# Editing a minibinder against a YegP family protein

The target was a YegP family protein from Apibacter, or possibly one domain of it.

Target sequence: MKHSNNIEKFYFEIYKDEDDVSSSNDRFYFKLKDEDGNSYIRSRPHIHKTNCLKELKSVLRNSKNRERFIIEQPFDNTWRVYLKAGNGEKIANSPCFGTEKDAKNFIKDLKSLSLETLVIDKTE

Starting binder sequence: MKKDKLMVAIVSDDGKILAEIPFKPKSDSIKKVIKQALKVGRRLAKKEGIDPESVLFIILNKN

Backbone model:
Amino acid sequence: MKHSNNIEKFYFEIYKDEDDVSSSNDRFYFKLKDEDGNSYIRSRPHIHKTNCLKELKSVLRNSKNRERFIIEQPFDNTWRVYLKAGNGEKIANSPCFGTEKDAKNFIKDLKSLSLETLVIDKTE
Amino acid sequence: MKKDKLMVAIVSDDGKILAEIPFKPKSDSIKKVIKQALKVGRRLAKKEGIDPESVLFIILNKN
Repeated sequence: MKHSNNIEKFYFEIYKDEDDVSSSNDRFYFKLKDEDGNSYIRSRPHIHKTNCLKELKSVLRNSKNRERFIIEQPFDNTWRVYLKAGNGEKIANSPCFGTEKDAKNFIKDLKSLSLETLVIDKTE
Repeated sequence: MKKDKLMVAIVSDDGKILAEIPFKPKSDSIKKVIKQALKVGRRLAKKEGIDPESVLFIILNKN
């Protein structure tokens, strides 16, 4: 896992889901990426980009509170991190990790997130 | 043909653009582009009297 000694190791992308079944109802998502292009956090789908942005900011705010992270083991040898908002809703989830240690290290890495984490809007 | 019209935008909690300025990346390195964009965004926020700790900085394309 890449160690975060620098202030700008992560950024968000906002993207649309291409839905060839319905051209009128794009879904907006955000994902967290590192400078090597690895993806970490993925959002729920949002019909409106403004709601996607509000949830992205909620992730940044809640990522500062260790109590908002939940580590779960949904399957054998599979660990996942969830981030909760103040109302208890899960607002983001991590990829699967092979060990609890990797999940815990992921939470440490997320402490570098801040309002200065840049967002790139790819929805054009 | 569409051409990129990149902007650095300052965006509120509600997703509204509070200010924006044209942005031309100086590098193909995402790390350097991020640093450049944040410097531009902070300067714009100061000029506009916007609290940088209350907003998001977003690179967007206005083509």

Every structure and every effect on binding described here was predicted by computation, and none was measured.

## I30N

With I30N, predicted affinity fell relative to the starting design. I30, on the binder's first helix, had rested against the target's Y11 and E35. The asparagine lost Y11 and only grazed E35. Binder R42 picked up some packing against target E116, but evidently too little to compensate. The likely reason is that a small amide cannot cover a tyrosine ring as a branched hydrocarbon does. The starting design remained the running best.

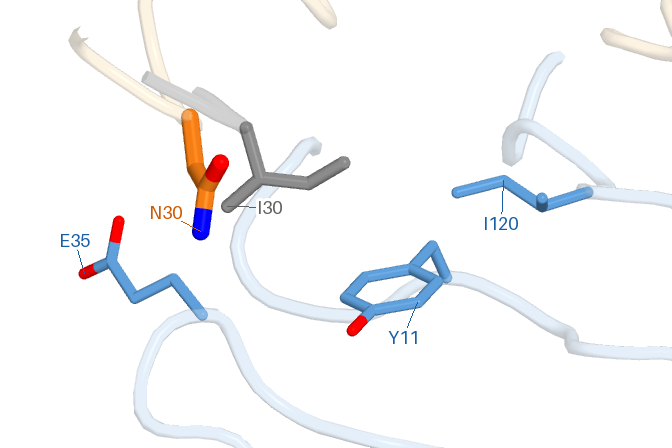
Close-up of I30N with the old side chain in gray, the new one in orange, and target residues Y11, E35 and I120 in blue. The close-ups each come from a single predicted structure, whose polar contacts are dashed; the discussion ignores those that don't recur across predictions.

## I30R

The I30R mutant was expected to be a much weaker binder and was set aside. Where isoleucine had lain against target Y11 and E35, there were no new contacts to inspect, because the complex could not be modelled reliably. Arginine might seem a natural partner for E35, but its long, flexible, charged side chain was probably a poor substitute for compact nonpolar packing.

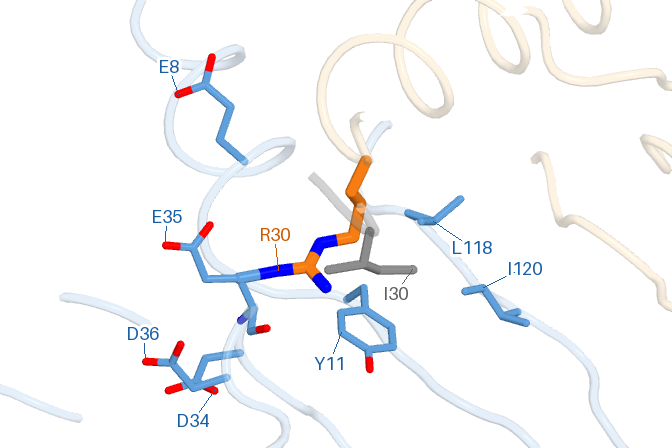
I30R with nearby target residues, including Y11, D34, E35 and D36.

## I59F

The modelled interface deteriorated with I59F, and the edit was dropped. Position 59 lies on the binder's third strand, which paired with a target strand through backbone hydrogen bonds to V119 and D121. Phenylalanine preserved those bonds and the contact with target L118, and reached I120 as well. The contacts therefore did not explain the loss, although a rigid ring may fit less comfortably here than an aliphatic side chain.

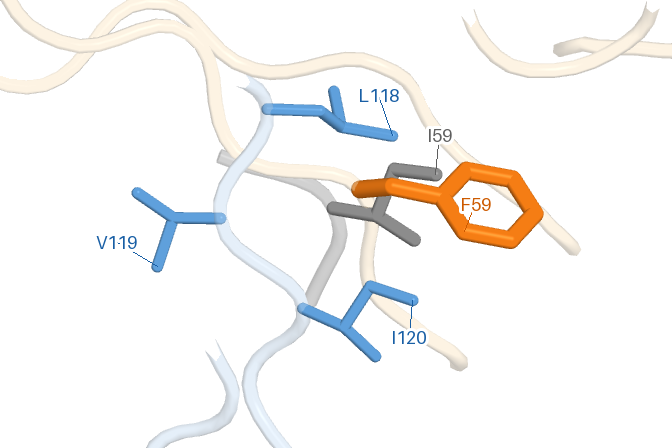
I59F beside target residues L118, V119 and I120.

## D13K/R42Y/L60F

Predicted affinity fell sharply for D13K/R42Y/L60F, which was discarded. In the starting binder, D13 in a loop had formed a salt bridge with target K57, R42 on the helix had formed one with target E116, and L60 on the third strand had leaned on target D121. The mutant gave no trustworthy binding arrangement. Neither replacement at 13 or 42 could maintain the old charge pair, which is a plausible cause, but the damage could not be divided among the edits.

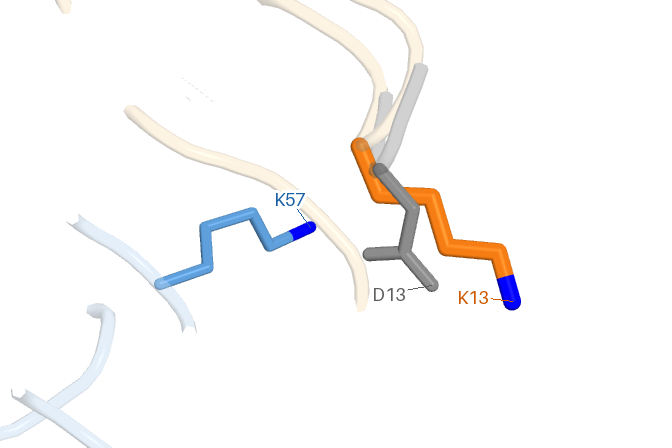
The D13K edit of this mutant, with target K57.

## I21T

Predicted affinity rose with I21T, and this mutant became the running best. Position 21 sits on the binder's second strand, and neither isoleucine nor threonine made a persistent contact with the target, so the gain had no direct explanation at the interface. Threonine keeps the β-branching that suits a strand while being smaller and more polar, and it may have acted through the binder's own fold.

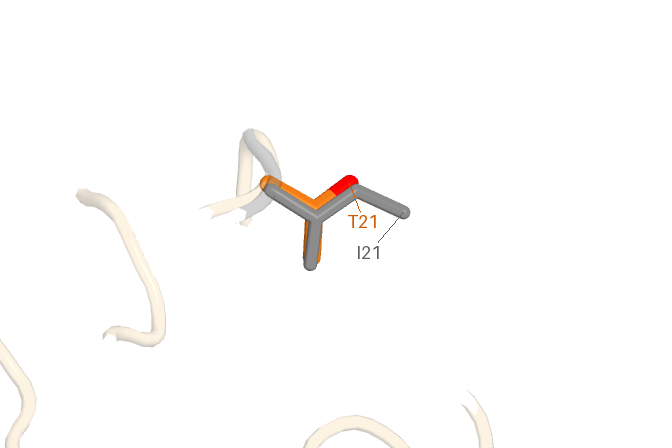
I21T, with no target residue near enough to be drawn.

## S29D/I30R/V55D

On the I21T background, S29D/I30R/V55D made the modelled interface deteriorate severely, and it was not kept. Binder loop position 29 stayed clear of the target. R30 packed against target Y11 and hydrogen-bonded to it, but lost the contact isoleucine had with E35. In another binder loop, V55 had only brushed target K57 and L115, whereas D55 formed a salt bridge with K57. These attractive polar contacts did not rescue the mutant. I30R was a reasonable suspect, having been harmful alone, but either aspartate could have contributed.

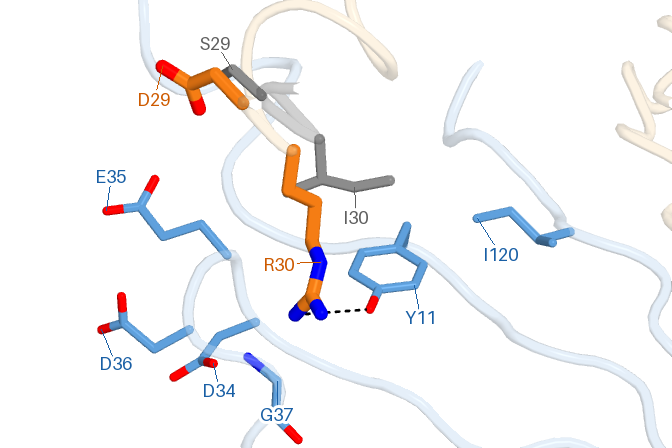
I30R and S29D, with target residues including Y11, E35 and D36.

## K35R/L38T/F57E

K35R/L38T/F57E was expected to be a far weaker binder than the running best and went no further. On the binder helix, K35 had lain against target E8 and L38 against target L118, while F57 on the third strand had shared backbone hydrogen bonding with target V119. No dependable model of the mutant complex emerged. Two hydrophobic residues had become polar at once, which may have disrupted the surface around target L118 or the binder's fold, though no edit was isolated.

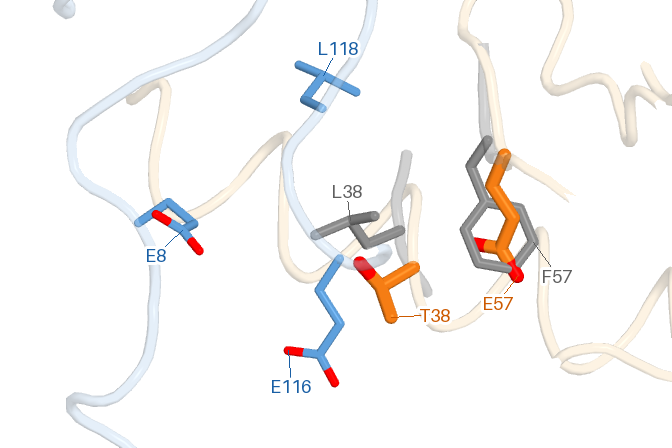
F57E and L38T near target residues E8, E116 and L118.

## I59R

I59R caused a large fall in predicted affinity and was rejected. In the running best, binder I59 packed against target L118 and I120 while its backbone bonded to V119 and D121. With arginine, the binder could not be placed with any certainty. A charge among those nonpolar side chains would be costly to shield from water, which may be why arginine fared worse than phenylalanine had.

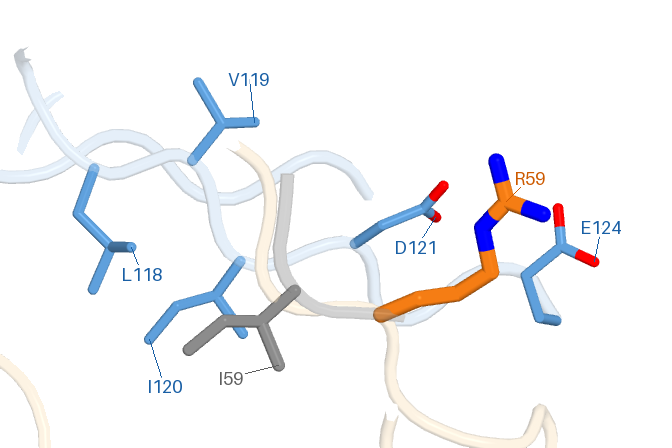
I59R alongside target residues L118 to D121 and E124.

## I58Y

The modelled interface also deteriorated badly with I58Y, leaving the running best unchanged. Neighbouring side chains on a strand point to opposite faces, and binder I58 met a different patch from I59, made of target L53, on a helix, and V119. The tyrosine mutant had no reliable bound structure. A large ring tipped with a hydroxyl was probably too bulky or too polar for that hydrophobic spot.

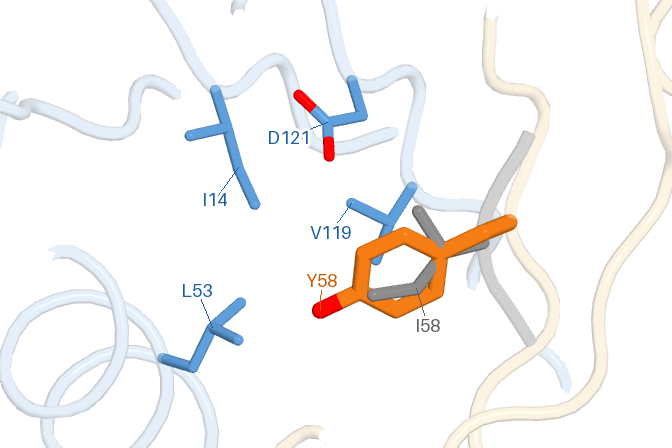
I58Y with target residues I14, L53, V119 and D121.

## D13K/I30R/F57I

For D13K/I30R/F57I, predicted affinity fell, and the edits were left behind. Binder K13 lost the salt bridge to target K57 and merely skimmed K54 and K57, both of like charge. R30 packed against target Y11 and E35 and hydrogen-bonded to the E35 backbone. I57 lost the backbone bonding to target V119, retaining only faint contact there and with L115 and T117.

The surrounding packing shifted too. Binder V11, K31 and L56 gained contacts with target L53, E8 and L115, respectively, while binder I34, A37 and I58 lost theirs with target Y11, L118 and L53. The decline was milder than in the earlier mutants containing I30R, so the cost of that arginine appeared to depend on its context.

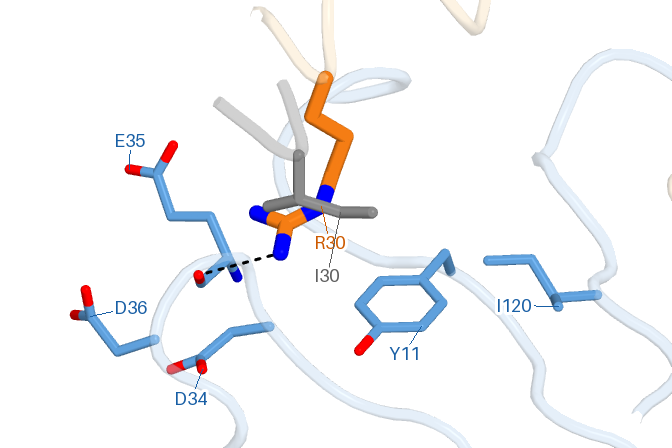
The I30R edit of this mutant, near target Y11, D34, E35 and D36.

## N63Y

The N63Y mutant was expected to be a weaker binder and was not retained. Position 63 is the binder's last residue, in the tail beyond the third strand. Neither asparagine nor tyrosine engaged the target consistently, so the contacts offered no reason for the decline.

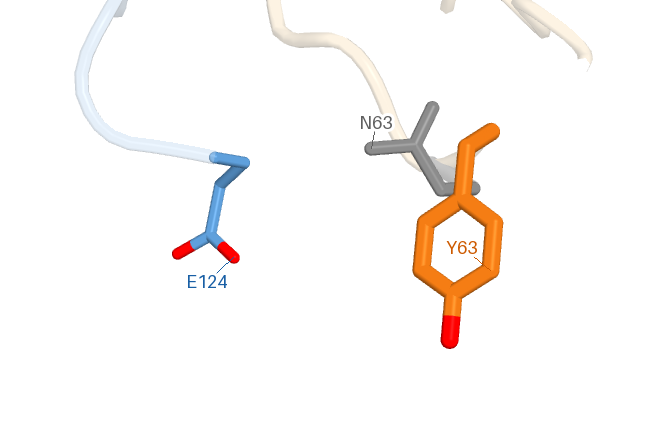
N63Y with target E124.

## I30Y

Predicted affinity fell steeply with I30Y, so the binder kept its isoleucine. Tyrosine still packed against target Y11 and added a hydrogen bond to target K122, but gave up the contact with E35. Taken with asparagine and arginine, this suggested that the site favored a compact nonpolar shape, and that a new hydrogen bond did not make up for losing it.

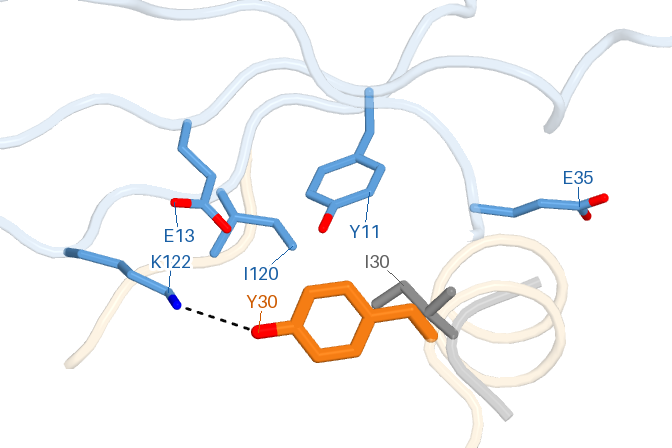
I30Y among target residues Y11, E13, E35, I120 and K122.

## I34L/I59L/N61K

The modelled interface improved with I34L/I59L/N61K, and all three edits joined I21T in the running best. On the binder helix, L34 retained contact with target Y11 and L118 but released E8. L59 reproduced isoleucine's packing against target L118 and I120 and its backbone bonds to V119 and D121. On the same binder strand, N61 had lightly touched target D121 and E124, while K61 made no lasting contact.

Elsewhere, the backbones of binder E53 and V55 gained hydrogen bonds to target K57, binder L56 met target L53, and binder D13 lost its salt bridge with K57. The leucines may have let the binder seat itself differently, but no single edit could be credited. Position 59 did at least tolerate another aliphatic residue.

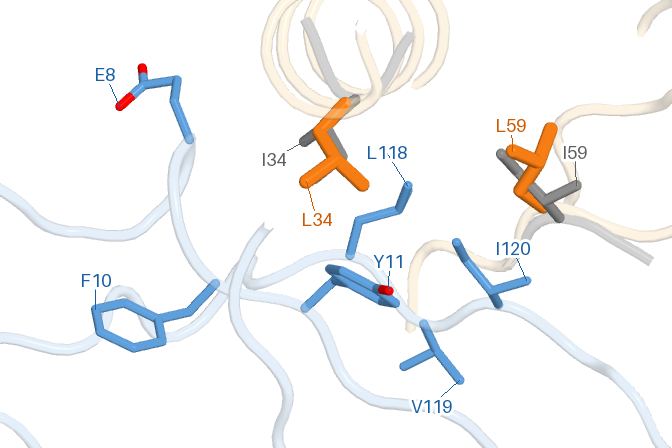
I59L and I34L, with target residues including Y11, L118 and I120.

## V11G

V11G was expected to make a much weaker binder and was abandoned. V11, on the binder's first strand, had only grazed target L53, and glycine lost even that. The effects spread, however: the backbone bonds from binder E53 and V55 to target K57 disappeared, as did the packing of binder L56 on target L53. Binder D13 regained its salt bridge with K57, but binder E53 came close to the similarly charged target E116. Glycine leaves a cavity and favors strands poorly, so valine probably mattered as a support for the binding surface.

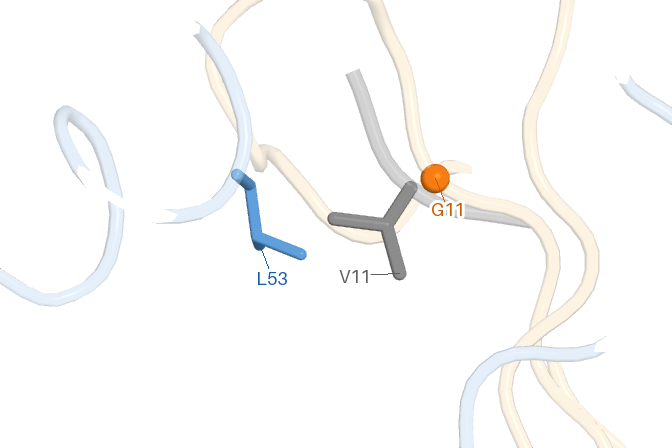
V11G next to target L53.

## D13E

With D13E, predicted affinity rose, and the edit was carried into the running best. By this stage binder D13 made only glancing contacts along the target helix, at T50, L53, K54, K57 and R61. Glutamate packed against K57 and formed a salt bridge with R61. Binder D14 also gained a salt bridge with target K54, and the backbone of binder P52 a hydrogen bond to K57. The extra methylene probably gave the same negative charge enough reach to engage this basic surface. That fits the poor showing of both mutants with lysine here, although each carried other edits.

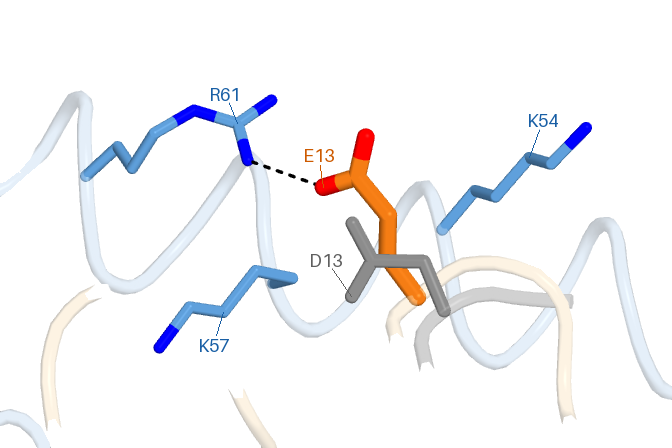
D13E facing target residues K54, K57 and R61.

## K47E

Predicted affinity was essentially unchanged by K47E, and the running best kept its lysine. This position on the binder helix had no sustained contact with the target under either charge, which presumably made the reversal tolerable. Binder L38 lost its contact with target I7, with little apparent consequence.

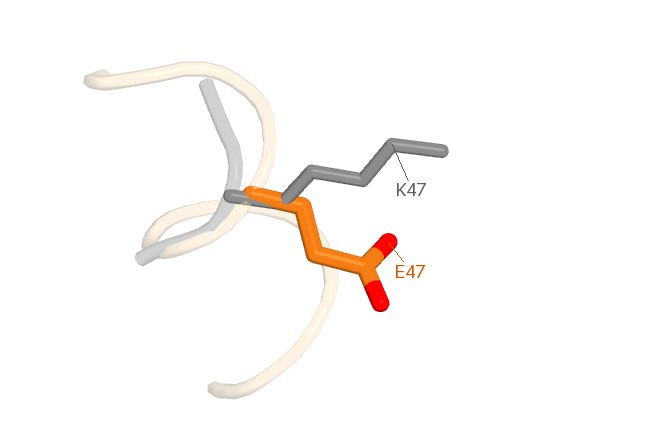
K47E, with no target residue close enough to show.

## L34I/L56A/F57L

The modelled interface deteriorated greatly with L34I/L56A/F57L, and the mutant was not adopted. Restoring isoleucine at binder position 34 preserved the contacts with target Y11 and L118. On the third strand, binder L56 had packed against target L53 and K57, whereas alanine barely reached K57. L57 held the backbone bonding to target V119 but lost phenylalanine's contact with E116. Binder L38 also parted from target I7, and binder P52 lost its bond to K57. Since I34 had served in earlier designs, the smaller strand residues were the likelier cause, though this remained an inference.

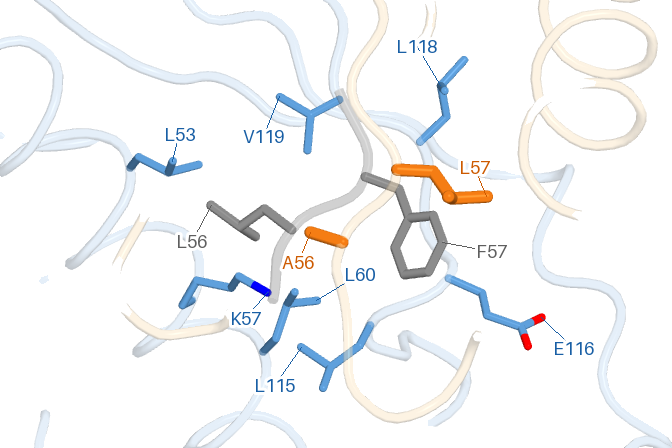
F57L and L56A, with target residues including L53, K57, E116 and V119.

## The resulting design

The best design overall carried D13E/I21T/I34L/I59L/N61K. It was expected to be a much stronger binder than the starting design, and its interface was modelled with confidence.

Final binder sequence: MKKDKLMVAIVSEDGKILAETPFKPKSDSIKKVLKQALKVGRRLAKKEGIDPESVLFILLKKN

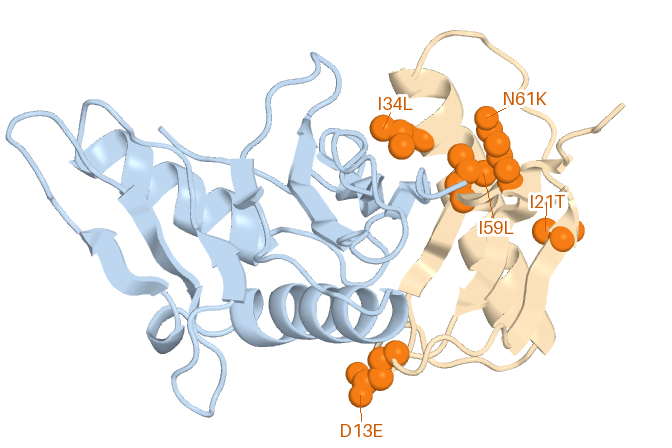
The final complex, with the target in pale blue, the binder in pale orange, and side chains that differ from the start as orange spheres.

## What the predictions favor

The predictions favored a binder strand that paired with target V119 and D121 through the backbones of positions 57 and 59, with aliphatic side chains on both faces: isoleucine at 58, and leucine or isoleucine at 59. Aromatic replacements at either position, and arginine at 59, were unfavorable. Binder L56 and F57 also looked worth keeping, although they were changed only alongside other edits.

On the binder helix, the models preferred isoleucine at 30, against target Y11 and E35, over every replacement tried. Leucine or isoleucine at 34 covered target Y11 and L118, while binder L38 lay against target I7 and E116, and binder R42 paired with E116.

The basic target helix bearing K54, K57 and R61 was best met by acidic binder residues, with glutamate at 13 preferred to aspartate, and D14 beside it. Away from the main contacts, the predictions favored valine over glycine at binder position 11, threonine over isoleucine at 21, and asparagine over tyrosine at 63. The changes to avoid were those that traded snug hydrophobic packing for charge, excess bulk or empty space, even when a new hydrogen bond or salt bridge came with them.